The binder covers a surface near the C-terminus of its target, GDP-mannose pyrophosphatase from Salibacter, of which the sequence shown may be a single domain. This surface comprises a helical stretch, the loops on either side of it and part of a neighbouring strand. The binder is a 63-residue minibinder with two helices. All structures and binding effects described here come from computation, not experiment.

Target sequence: MDFKVISEKLKYDSFLKIKEGTIEMIDSGKRHNRERVDRPDASVVLIRNIDQNTIVLVEQFRYPTGKKILEAMAGKVDKGESPLDAAIRETREECGYKVKPKNIKHLHSSFSTPGYSSEKFHLFYAEVTNSDKLKNEGGGLDDENEYINVVELPVEVFKEKVDNLELEDTKTLLLGMFLKSNHFSSLL

Starting binder sequence: GPYDLDDPEDRRLLKADFLDQLDDREARSRARWGGKGSKRAIEKYASNMATLAVLRAEVASWS

Predicted complex (target, then binder):
């Protein structure tokens, strides 16, 4: 069943940009109003430190949940930036690791919450070493009020959390399922 | 090569594997939290089933 967008108007314009659109069902001409939140895409990276055999995660307070959430690193794709370049840049900024382009691979891209958001997640897997760690970087950007803790878990502890659904972030669980796949070893 | 959901054969193999993983996690959650009477267990089981529903919807979209 096909629809077309007749019009949109901006209803709220702050950190969140909320629009209301009128859509029309082509066959019947019936019209409906829908709301959307416009968000830039995000790059999300499952990071393994192969020297320590750890997964590099971040933990930060997430206001809508009211608590700290343990997540794979995720950062906004800037205008004019590729998802791959954003993945590398944000891994350095948030986790303090320099990622070589040959050591990061795109896994999948999908909409985060298509029911109301335009945001896509671009999922990556990256391998880093201890020598890739930069002493004076990580923890996010102060001028964006980012308060990010870097948490490294042994791979087997991370896999156990995936198995038991002890991670509260869906994109992180999905990345963990890639890691646990019998077919994933061909990435390495 | 690396798995890529844009490759039809990789997509098929990963989808099957992910569905098996989701079935296992559902079974684990049911065994650990299902049917228990405590408030914590009821909330955890409901939360886990909601999470699995989101993940199943994502994997189902892999055509």

Each variant is compared with the parent, the best design up to that point. Residues numbered above 100 belong to the target, and the others to the binder.

Variant Trp62Gln is predicted to behave as a compromised binder. In the loop at the binder's C-terminus, Trp62 hydrogen-bonds to the target's His108 and rests against both His108 and Leu174. Glutamine keeps only the packing against His108, so a polar side chain seems a poor partner for this partly hydrophobic site. Trp62 stays for now.

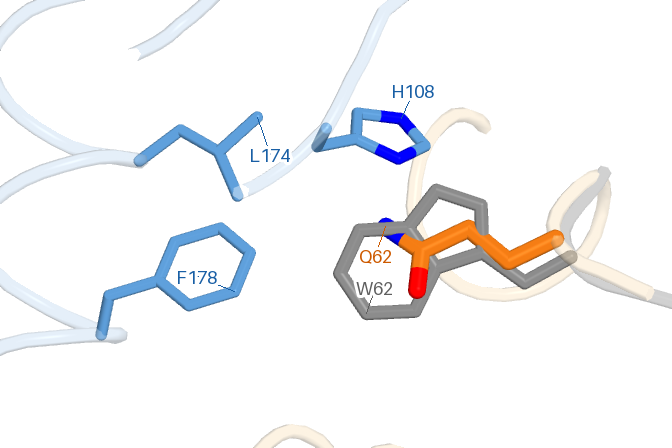
Trp62Gln beside the target's His108, Leu174 and Phe178, with the old side chain gray, the new one orange and target residues blue. Dashes in these pictures mark polar contacts in a single prediction; some don't hold up in repeat predictions, and the text doesn't count them.

The predicted outcome of Leu55Phe for engagement of the target is a loss. Leu55, in the second helix, lies against Thr170, Leu173 and Leu174. Phenylalanine keeps these partners and adds Met177, but Trp62 loses touch with Leu174 and Asp17 loses its hydrogen bond to Ser181. The larger ring may unsettle the neighbouring packing, and leucine is retained.

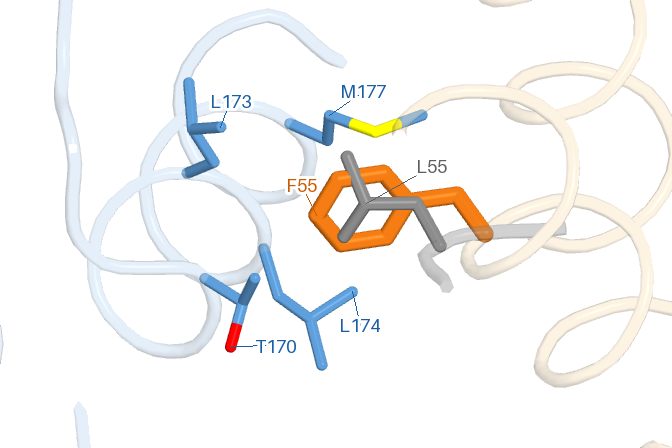
Leu55Phe with the target's Thr170, Leu173, Leu174 and Met177.

The Val54Thr variant is modelled as about as good a binder as the parent. Both residues only graze Thr170 from the second helix, which probably explains why exchanging a methyl for a hydroxyl matters little. The change is not kept.

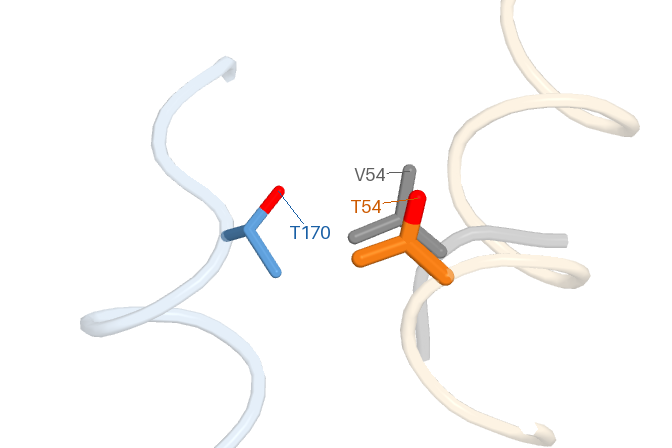
Val54Thr next to the target's Thr170.

Upon Asn48Trp, the complex is predicted to form far less readily. Asn48, also in the second helix, sits against Leu165 in a target loop. With tryptophan, no reliable binding arrangement emerges, so there are no new contacts to inspect. The indole may simply be too large for the space, and Asn48 remains.

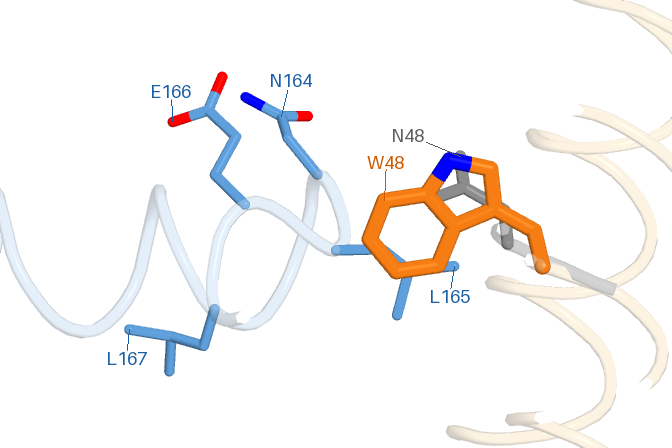
Asn48Trp with the target's Asn164, Leu165, Glu166 and Leu167.

Leu14His seems, in the model, not to matter for binding. Leu14 in the first helix meets the ring of Phe178, and histidine does the same. Although more polar, the imidazole apparently offers enough surface to stand in for leucine. The parent is unchanged.

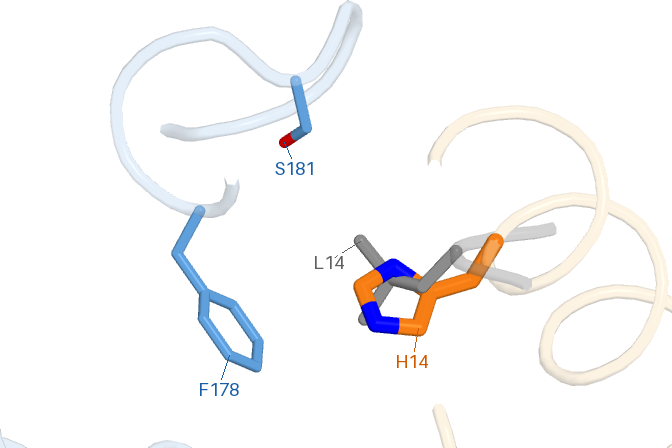
Leu14His near the target's Phe178 and Ser181.

Predicted binding by the Trp62Met variant surpasses that of the parent. Methionine gives up the hydrogen bond to His108 and the contact with Leu174, but still lies against His108 and now reaches Phe178. Leu55 also gains Met177. Since glutamine lacks the same hydrogen bond and fares worse, the benefit plausibly comes from a flexible, nonpolar chain settling between the target's rings. This variant becomes the parent.

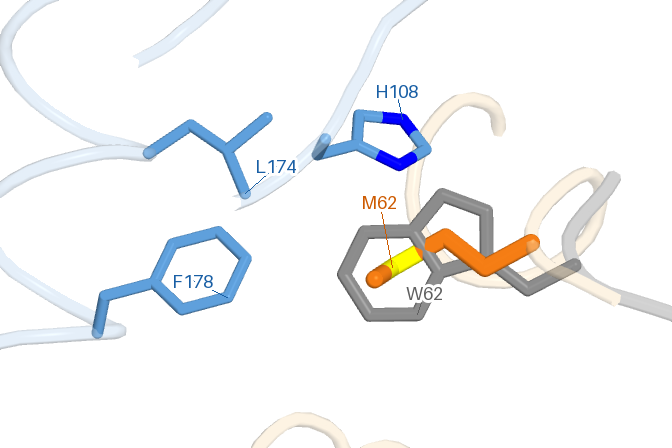
Trp62Met with the target's His108, Leu174 and Phe178.

Variant Leu5Lys is predicted to behave as an improved binder. In the N-terminal loop, Leu5 touches only Leu107, whereas the longer lysine lies along both His106 and Leu107 of the target strand. Nearby, the backbone of Gly1 gains hydrogen bonds to Ser185, and Tyr3 trades its packing against His183 for Phe178. The gain may therefore reflect better seating of the whole loop. Lys5 is carried forward alongside Met62.

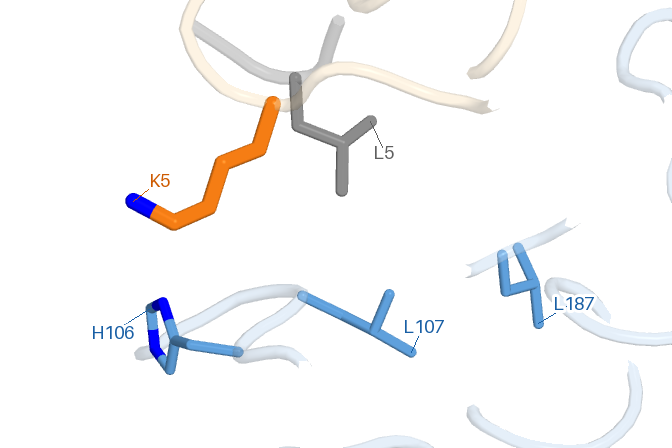
Leu5Lys with the target's His106, Leu107 and Leu187.

The computed outcome of Leu14Ser for engagement of the target is a large loss. In the current parent, Leu14 contacts both Phe178 and Phe184, while the serine variant cannot be placed on the target with confidence. Given the earlier tolerance of histidine, serine probably fails to supply enough bulk to cover these rings. Leucine stays.

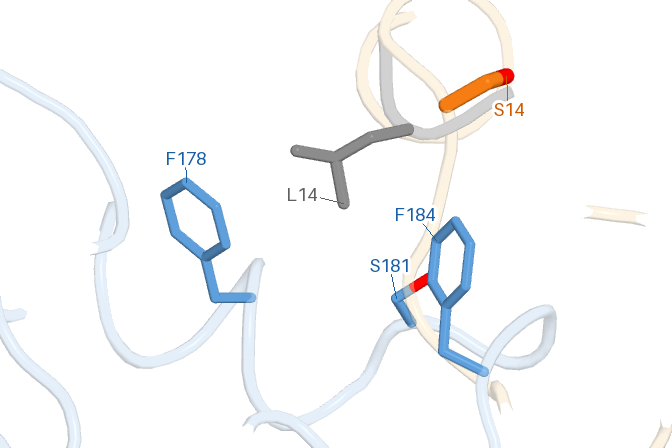
Leu14Ser, overlaid on the parent's pose, with the target's Phe178, Ser181 and Phe184.

The Leu55Gln variant is expected to be a much worse binder than the parent. Leu55 now rests on Leu173, Leu174 and Met177, and with glutamine the model finds no dependable complex. Burying an amide in this hydrophobic patch would cost hydration with little in return. Together with the phenylalanine result, this suggests that both shape and nonpolar character matter, and Leu55 is kept.

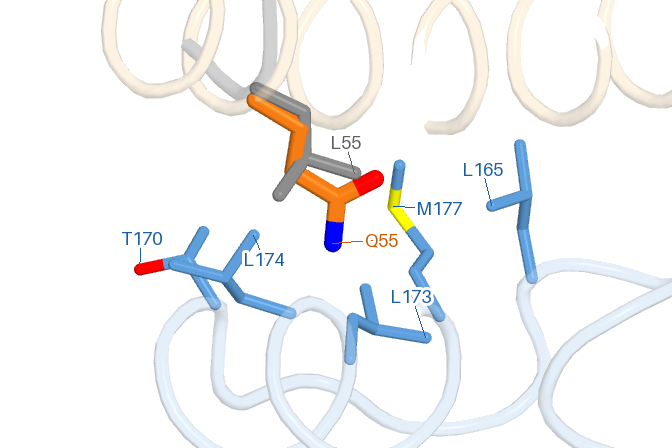
Leu55Gln, superimposed on the parent's pose, with the target's Leu165, Thr170, Leu173, Leu174 and Met177.

Upon Gly1Lys, the complex is predicted to form about as readily. The binder's first residue keeps its backbone-to-backbone hydrogen bond with Ser185, though a second bond to that serine disappears. An interaction made by the main chain presumably depends little on the side chain. Gly1 remains.

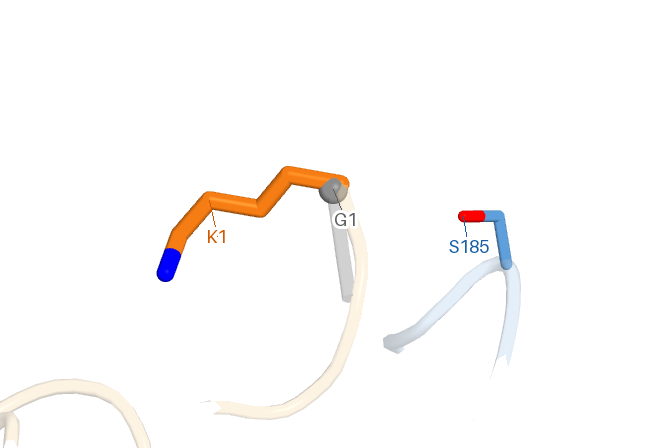
Gly1Lys beside the target's Ser185.

Met62Asn appears to hurt predicted binding severely. Methionine spans His108 and Phe178, whereas the asparagine variant has no well-defined bound position. Both amides tried here fall short of their parents, consistent with a need for nonpolar surface, and the shorter one may also lack reach. Met62 is retained.

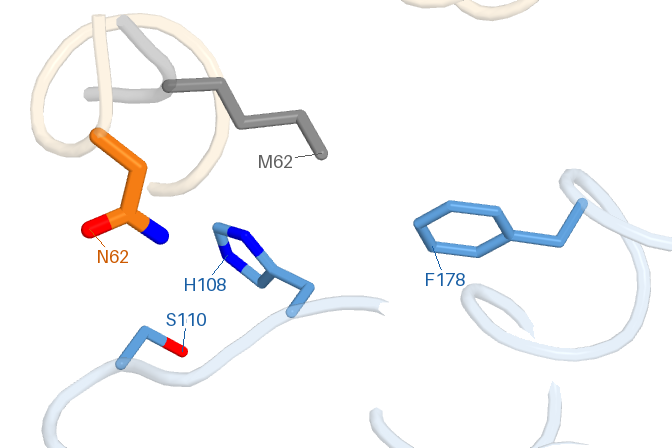
Met62Asn, laid over the parent's pose, with the target's His108, Ser110 and Phe178.

Modelled binding by the Glu58Asp variant resembles that of the parent. From the second helix, Glu58 hydrogen-bonds to His108 and Ser110 and touches Leu174. The shorter aspartate makes no lasting contact with the target. Those bonds may contribute little, or a new salt bridge between Arg28 and Asp163 may offset their loss. The change is not adopted.

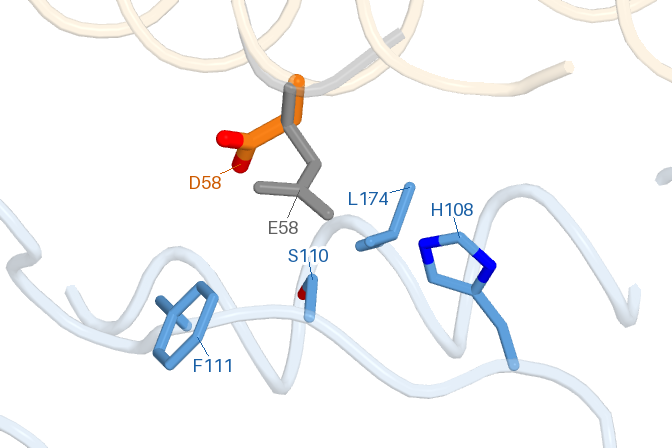
Glu58Asp with the target's His108, Ser110, Phe111 and Leu174.

Variant Arg28Leu is predicted to behave much like the parent. Arg28, in the first helix, leans on Asp163 and hydrogen-bonds to Asn164, while leucine engages neither steadily. Such polar contacts compete with water, which may explain their small net value. Arg28 stays.

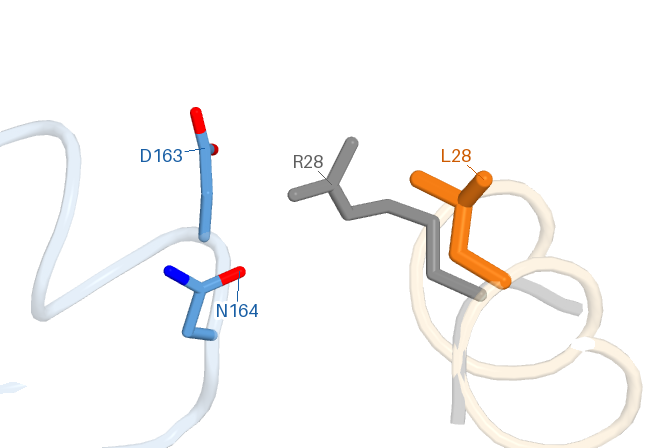
Arg28Leu near the target's Asp163 and Asn164.

For engagement of the target, the predicted outcome of Tyr3Met is a loss. The tyrosine ring sits among Leu107, Phe178 and Phe184. Methionine preserves the backbone hydrogen bond with Ser186 but lies instead against His183, Ser186 and Leu187. Gly1 also loses its bonds to Ser185, and Asp10 its contact with Phe184. The ring thus seems to anchor the N-terminal loop in a hydrophobic cluster, and it is kept.

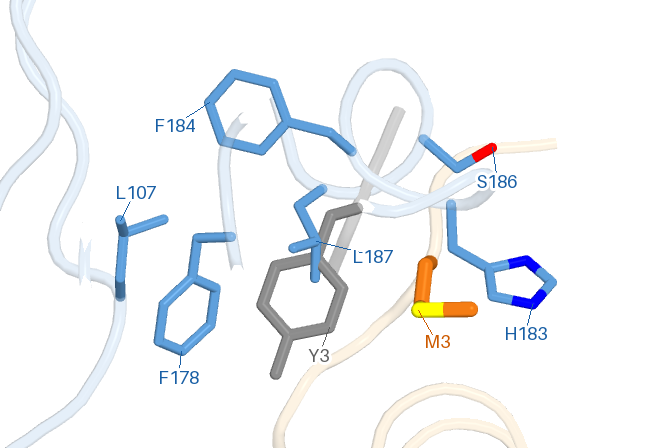
Tyr3Met with the target's Leu107, Phe178, His183, Phe184, Ser186 and Leu187.

The Arg25Met variant is computed to be a better binder than the parent. Arg25, in the first helix, forms a salt bridge with Asp163 and a hydrogen bond to the backbone of Val162, but it also places its positive charge near Lys180. Methionine drops all three while still lying against Val162, Asp163 and Leu165, and Arg28 takes over the salt bridge. Preserving the packing while removing a repulsion is a likely source of the gain. Met25 joins the parent.

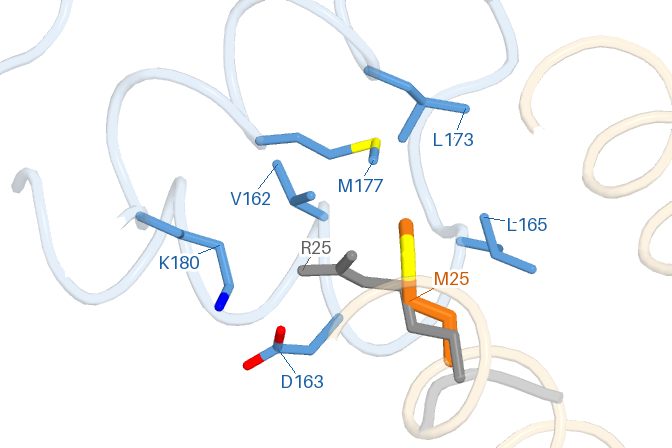
Arg25Met with the target's Val162, Asp163, Leu165, Leu173, Met177 and Lys180.

Upon Arg28Ser, the complex is expected to form about as readily. Serine abandons the packing and salt bridge with Asp163 and only brushes Asn164, while the binder's Asp24 no longer sits close to the like-charged Asp163. As with leucine, the arginine appears dispensable, which suggests that its salt bridge is not the main benefit of Arg25Met. The parent stands.

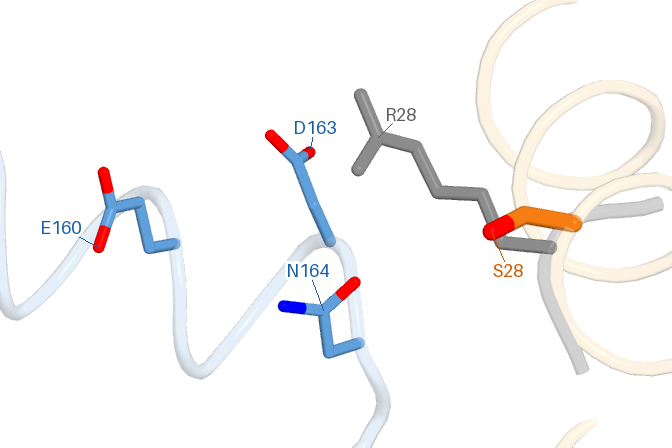
Arg28Ser with the target's Glu160, Asp163 and Asn164.

The best design overall is Leu5Lys/Arg25Met/Trp62Met. It is predicted to bind far better than the starting design, and its interface is modelled with confidence.

Final binder sequence: GPYDKDDPEDRRLLKADFLDQLDDMEARSRARWGGKGSKRAIEKYASNMATLAVLRAEVASMS

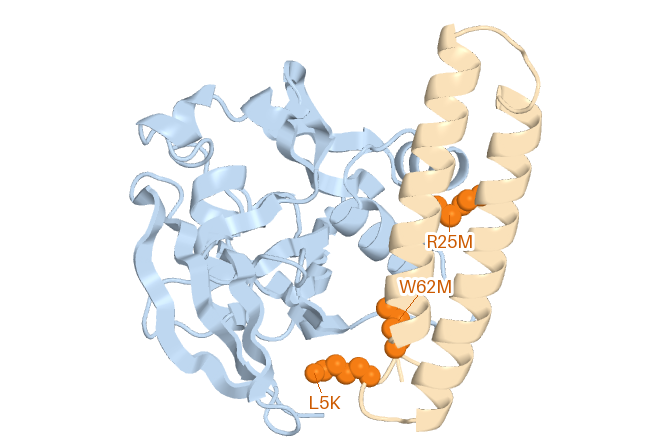
The whole final complex, with the target pale blue, the binder pale orange and the side chains that differ from the start as orange spheres.

The predictions favor a binder that covers the target's hydrophobic patch of Leu173, Leu174, Met177, Phe178 and Phe184 with well-fitted side chains. The preferred residues are leucine at position 55, an aromatic ring at 3, something as substantial as leucine or histidine at 14, and a flexible nonpolar methionine at 62. Phe18 and Leu22 also lie on this patch, although neither is varied here. Around it, the models favor lysine at position 5, along His106 and Leu107, and an uncharged methionine at 25, against Val162 and Leu165. Positions 1, 28, 54 and 58 tolerate the changes tried, even where hydrogen bonds or a salt bridge are lost. The predictions argue against amides at 55 and 62, a very small residue at 14, bulky rings at 48 and 55, methionine at 3, and probably a positive charge close to the target's Lys180.